Q: The target is a Toprim domain-containing protein, with this sequence: MNIAIIVEGKNDKSRLSRVLSSEIPIYCTFGTLSTNRIETLRKEIGNRHVYLFTDPDSSGRRIRGVLRDVFPDADHIYTRRGYSGVEGTPEEYLIQQLEKAGLQEYILYEKPLDPPT

The starting minibinder is: NNGGNGEPIDKEELKKIKKGLEKLYKIVKARPPIPEDNRKFESLIRKLIAIADKSGYEHVYDKYESKTIDAYDTDMAEAIEYLIIVIDELLALN

Modelled complex:
């Protein structure tokens, strides 16, 4: 698997995990971006292509700015200010943003169950 | 300030954070964490890190960072124990 997503917190990760393949590692900042945490993130992510998906509030923008400097080639995913961060984003809108970022092949779309499951 | 190169440590805010962590500790020892507990933990740790950083004592938190993050994945109560140690060390500074 050649990509990774960075979110702010555990609830954001849980939200994304319900709509994305478990093959995509999702990393949390846990509200901190110390030099030590940044080095740990770089080591764990390795050469994967990074997607930054932090909240649209002032804290999330600050973290995204720091991470942009660390991962200058990263792609960015956004949600709306009117939703309560990534964790509070309605599923349909979350899927739309992931599709816009080109991650559609990793999305767990709801599908009818086949009769002989 | 004893060795810090920043603002004086806001000890009253540290005491509030500690009380919040102690309350959360009791909750998550009695039952598994729920999403509200995650939000509370992450709010408190963010405030703690900000105090350590503004005072120039970020190394006190940094010493426990890996242990705290690792514990938080599986055992929020253990992560809280590390944060309380950080707070007590900061409170002990003059």
């Amino acid at each position: 698997m050649n990509i990774a997503i960075i979110v702010e917190g555990k609830n954001d990760k849980s939200r994304l995990s319900r709509v994305l393949s478990s093959e995509i590692p999702i990393y949390c900042t846990f509200g901190t971006l110390s030099t030590n945490r940044i080095e740990t993130l770089r080591k764990e992510i390795g050469n994967r292509h990074v997607y930054l998906f932090t909240d649209p509030d002032s804290s999330g923008r600050r973290i995204r700015g720091v991470l942009r400097d660390v991962f200058p080639d990263a792609d960015h995913i956004y949600t709306r200010r009117g939703y309560s961060g990534v964790e509070g984003t309605p599923e349909e809108y979350l899927i739309q943003q992931l599709e816009k970022a080109g991650l559609q092949e990793y999305i767990l779309y709801e599908k009818p169950l086949d009769p002989p499951t | 300030n004893n060795g810090g190169n920043g603002e004086p440590i806001d000890k009253e805010e540290l005491k509030k954070i500690k009380k919040g962590l102690e309350k959360l500790y009791k909750i998550v020892k009695a039952r598994p964490p729920i999403p509200e507990d995650n939000r509370k933990f992450e709010s408190l740790i963010r405030k703690l890190i900000a105090i350590a950083d503004k005072s120039g004592y970020e190394h006190v938190y940094d010493k426990y960072e890996s242990k705290t993050i690792d514990a938080y994945d599986t055992d929020m109560a253990e992560a809280i124990e590390y944060l309380i140690i950080v707070i007590d060390e900061l409170l002990a500074l003059n």

A: All structures and outcomes here are computed predictions, with no measurements behind them.

Q: I need a binder at least as good as the starting design. Does P35S+Y61F clear that bar?

A: No, it is predicted to fall far short. In the binder's second helix, P35 hydrogen-bonds through its backbone to target N11, while Y61, in the third helix, has no steady target contact. The variant cannot be placed reliably on the target, and neither mutation can be blamed alone.

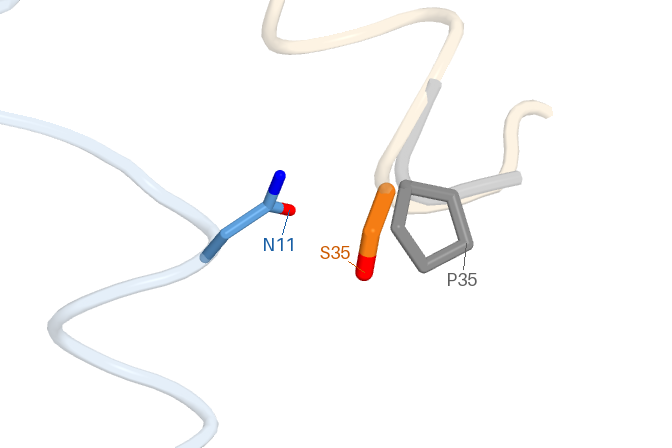
P35S is laid onto the earlier design's pose, with the old side chain gray, the new one orange and target N11 blue. Here and below, any dashes link polar atoms that lie close in one sampled model; the discussion ignores those that don't recur across predictions.

Q: Would P35Y+R39Y be preferred over the running best?

A: No, the starting design is expected to bind far better. Along with replacing P35, this removes the positive charge that binder R39 pairs with target E87. Losing that salt bridge or adding two bulky rings could explain why no dependable bound structure emerges.

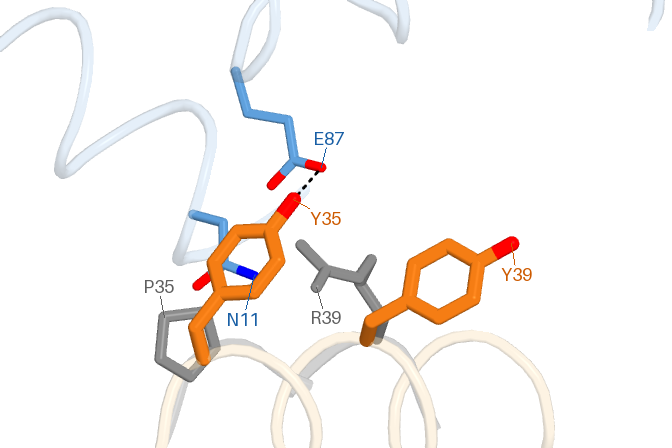
P35Y+R39Y is shown with target N11 and E87.

Q: True or false: with E42A, the binder no longer binds as well as the running best.

A: True, by a large predicted margin. E42, in the binder's second helix, lies against target G9 and hydrogen-bonds to the backbone of target K10. Alanine cannot make that side-chain bond, which may be why the binder's placement becomes uncertain.

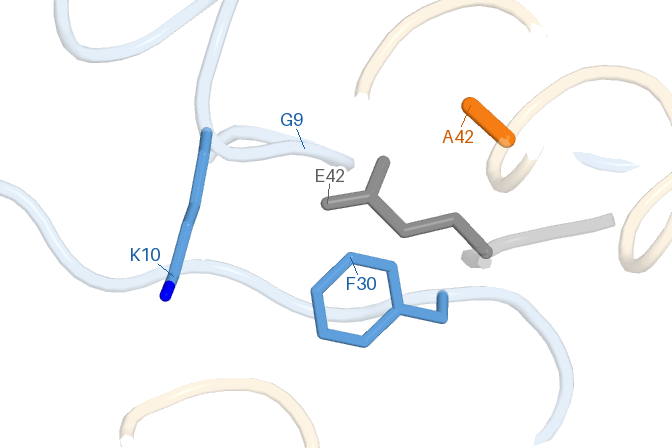
E42A is shown with target G9, K10 and F30.

Q: Does I45L at least match the running best?

A: Yes, it is predicted to surpass it and becomes the running best. Isoleucine at this second-helix position only grazes F30, in a target loop, whereas leucine rests against it. Leucine is similarly hydrophobic but branches farther from the backbone, which probably helps it reach the ring.

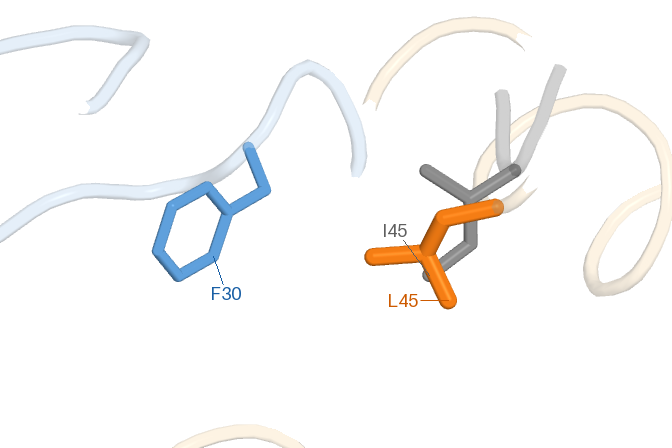
I45L is shown beside target F30.

Q: Would adding E42H be preferred for engaging the target?

A: No, the running best has far stronger predicted binding. Its E42 touches target G9 and F30 and bonds to the K10 backbone, while the histidine variant has no trustworthy bound arrangement. The ring probably cannot reproduce glutamate's reach and hydrogen-bond geometry.

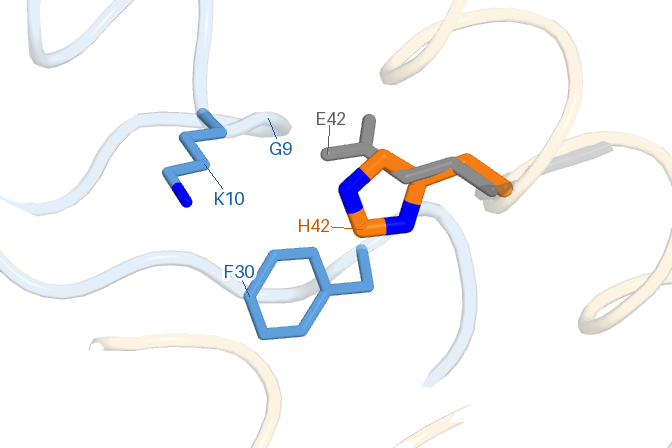
E42H is laid onto the earlier design's pose near target G9, K10 and F30.

Q: True or false: E42D leaves the binder weaker than the running best.

A: True, it is computed to be far weaker, with no reliable placement. Aspartate keeps the negative charge but is one carbon shorter. This suggests that charge is not enough, and that the carboxylate must reach the backbone of target K10.

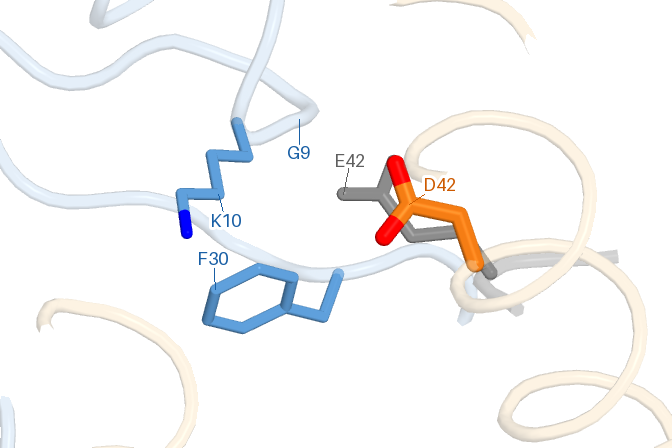
E42D is shown with target G9, K10 and F30.

Q: Does R46W clear the bar set by the running best?

A: No, its predicted binding falls far below it. R46, in the binder's second helix, lies against the target loop at G31. A broad, rigid tryptophan may not fit where flexible arginine does, though the variant's structure is too uncertain to confirm that.

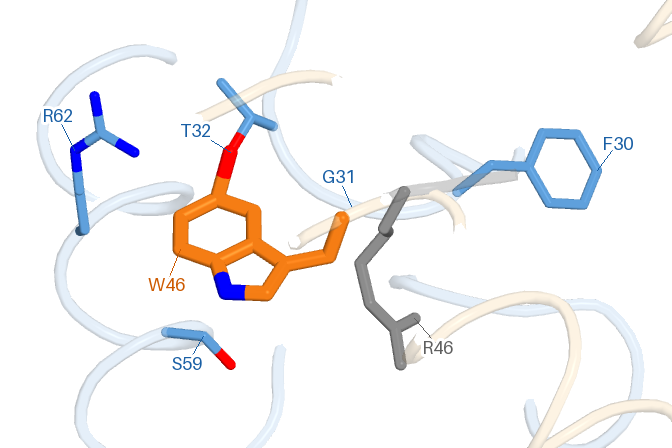
R46W is shown with target F30, G31, T32, S59 and R62.

Q: Would I49V+E65W be preferred over the running best?

A: Yes, it is predicted to bind better, and both mutations are carried forward with I45L. In the binder's second helix, the smaller V49 keeps the contact with target T32. In the third, W65 gives up glutamate's hydrogen bond to target N36 but still lies against target R37, which binder I69 stops touching. An aromatic face can suit arginine's flat charged group, but neither mutation's contribution is isolated.

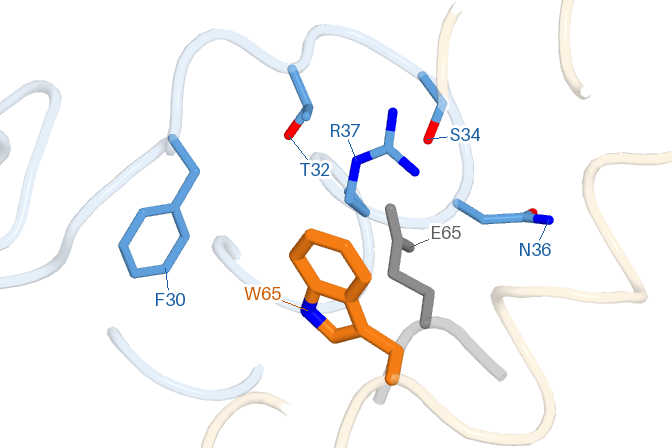
E65W is shown with target F30, T32, S34, N36 and R37.

Q: True or false: with E42G+Y72F, the binder no longer matches the running best.

A: True, modelled binding is far poorer, with no convincing docked structure. Glycine removes the side chain that bonds to the target's K10 backbone. Y72, in the binder's third helix, rests against target K10 and F30 and loses only its hydroxyl. The other E42 variants make glycine the likelier cause, without clearing Y72F.

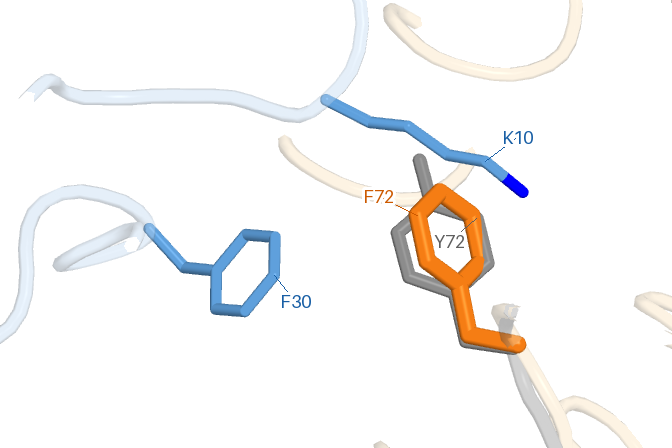
Y72F is laid onto the earlier design's pose beside target K10 and F30.

Q: Is P35K+D62N at least as good as the running best?

A: Yes, it roughly matches it in predicted binding, so the running best stays. Binder K35 keeps the backbone hydrogen bond to target N11 and also leans against that residue. In the third helix, N62 settles against target N36, which D62 only brushes. The added contacts bring no clear gain.

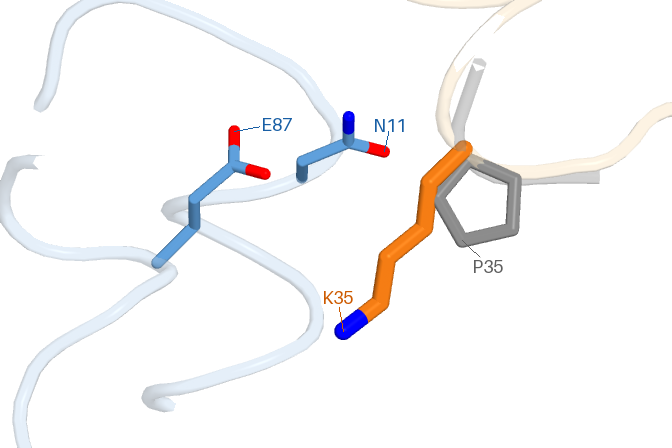
P35K is shown with target N11 and E87.

Q: Would E58W be the better choice for engaging the target?

A: No, the running best is expected to bind better. E58, in the binder's third helix, has no lasting target contact. Tryptophan there reaches target S34, and binder W65 gains contact with target F30. These contacts do not explain the decline.

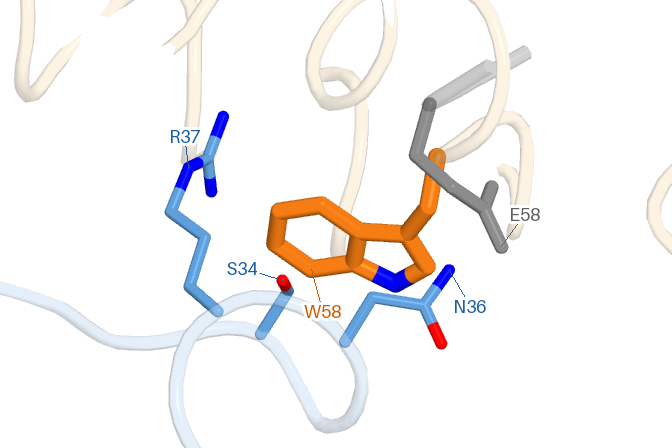
E58W is shown with target S34, N36 and R37.

Q: True or false: W65Y binds less well than the running best.

A: False, it is predicted to bind better and becomes the running best. Tyrosine keeps the contact with target R37 and adds T40 in the same target helix. Elsewhere, binder L45 reaches target T32, binder D62 forms a salt bridge with R37, and the backbone of binder D73 hydrogen-bonds to target K10. The smaller ring may let both binder helices seat more closely.

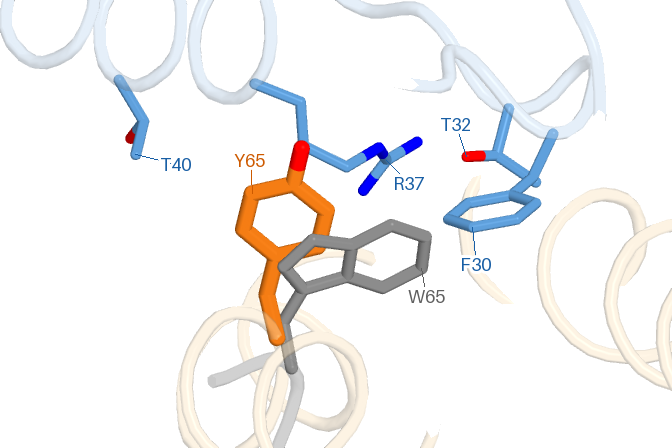
W65Y is shown with target F30, T32, R37 and T40.

Q: Does L45H+Y72I meet the standard of the running best?

A: No, it is computed to fall far short and cannot be positioned with confidence. In the running best, L45 touches target F30 and T32, and Y72 touches target K10 and F30. A polar histidine and the loss of an aromatic ring plausibly disrupt the packing around F30, though their effects cannot be separated.

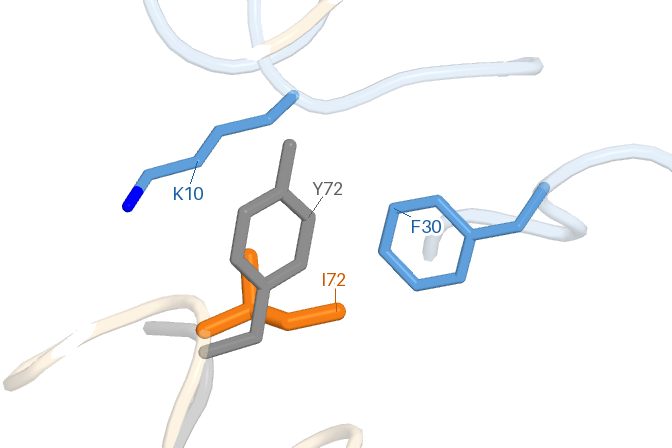
Y72I is laid onto the earlier design's pose beside target K10 and F30.

Q: Would R46H be preferred over the running best?

A: No, its predicted binding is weaker. Binder R46 lies along target F30 and G31, but histidine keeps only G31, and binder L45 loses target T32. Arginine's long, flexible chain seems to follow this loop better than either histidine or tryptophan.

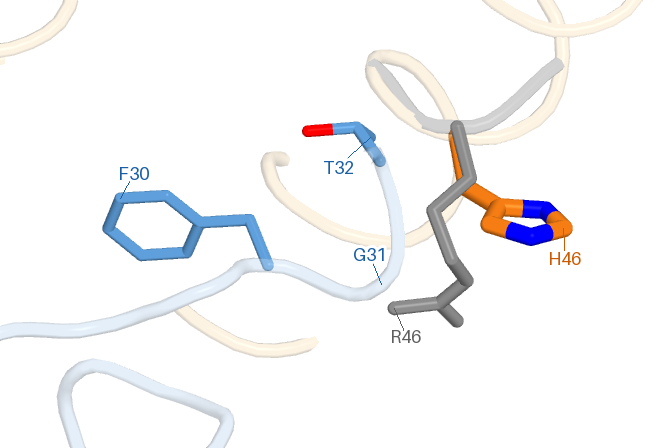
R46H is shown with target F30, G31 and T32.

Q: True or false: with V49S, the binder falls behind the running best.

A: False, it is expected to bind about as well, and V49 stays. Serine trades packing against target T32 for hydrogen bonds to its side chain and backbone. Binder D53 also bonds to T32, and binder Y65 to the backbone of target T29. However, binder N38, L45 and R46 lose their packing against target K10, T32 and F30, respectively, so the gains and losses may cancel.

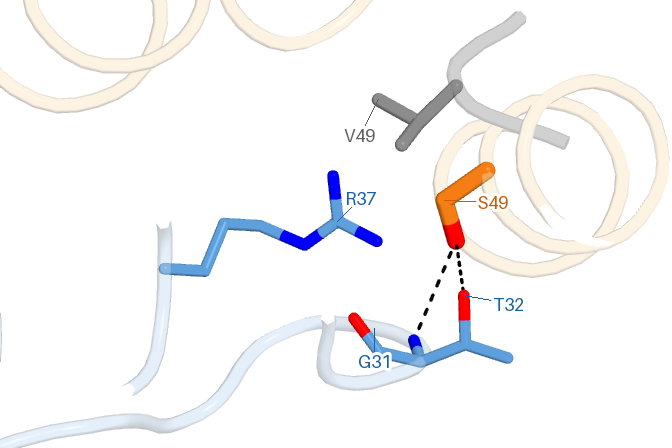
V49S is shown with target G31, T32 and R37.

Q: I need at least the binding of the running best. Does Y65T provide it?

A: No, it is predicted to fall short. Tyrosine lies against target R37 and T40, whereas threonine merely skims target N36. Binder I69 picks up R37, but binder L45 loses target F30 and T32, and binder R46 loses F30. Threonine is probably too small to support this side of the interface.

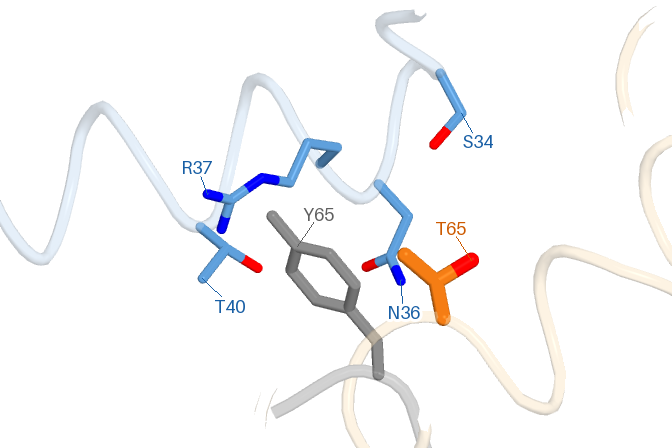
Y65T is shown with target S34, N36, R37 and T40.

Q: Which design ranks best overall?

A: The one carrying I45L+I49V+E65Y, which has a confidently modelled interface and far better predicted binding than the start. Its sequence is: NNGGNGEPIDKEELKKIKKGLEKLYKIVKARPPIPEDNRKFESLLRKLVAIADKSGYEHVYDKYYSKTIDAYDTDMAEAIEYLIIVIDELLALN

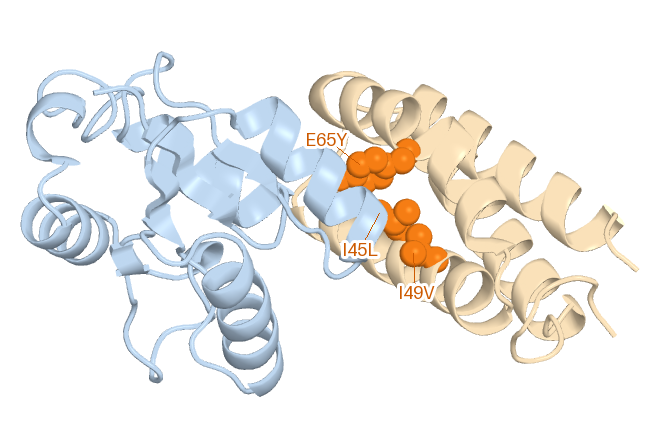
The whole final complex shows the target in pale blue, the binder in pale orange and the side chains that differ from the start as orange spheres.

Q: What does this target want from a binder?

A: The predictions favor glutamate at binder position 42, reaching the target's K10 backbone. Around target F30 they favor leucine at 45 and flexible arginine at 46, alongside binder I69 and Y72. At 65, tyrosine against target R37 and T40 is preferred to tryptophan or threonine. Position 49 accepts either valine or hydrogen-bonding serine beside target T32.

The favored model also has hydrogen bonds from binder P35 and N38 to target N11. Its salt bridges join binder R39 to target E87, binder D53 and D62 to target R37, and binder D73 to target K13, though no variant isolates their worth.

The predictions argue against shortening or replacing E42, putting histidine or tryptophan at 46, or adding tryptophan at 58. They favor preserving the fit around target K10, F30 and R37 over simply adding contacts.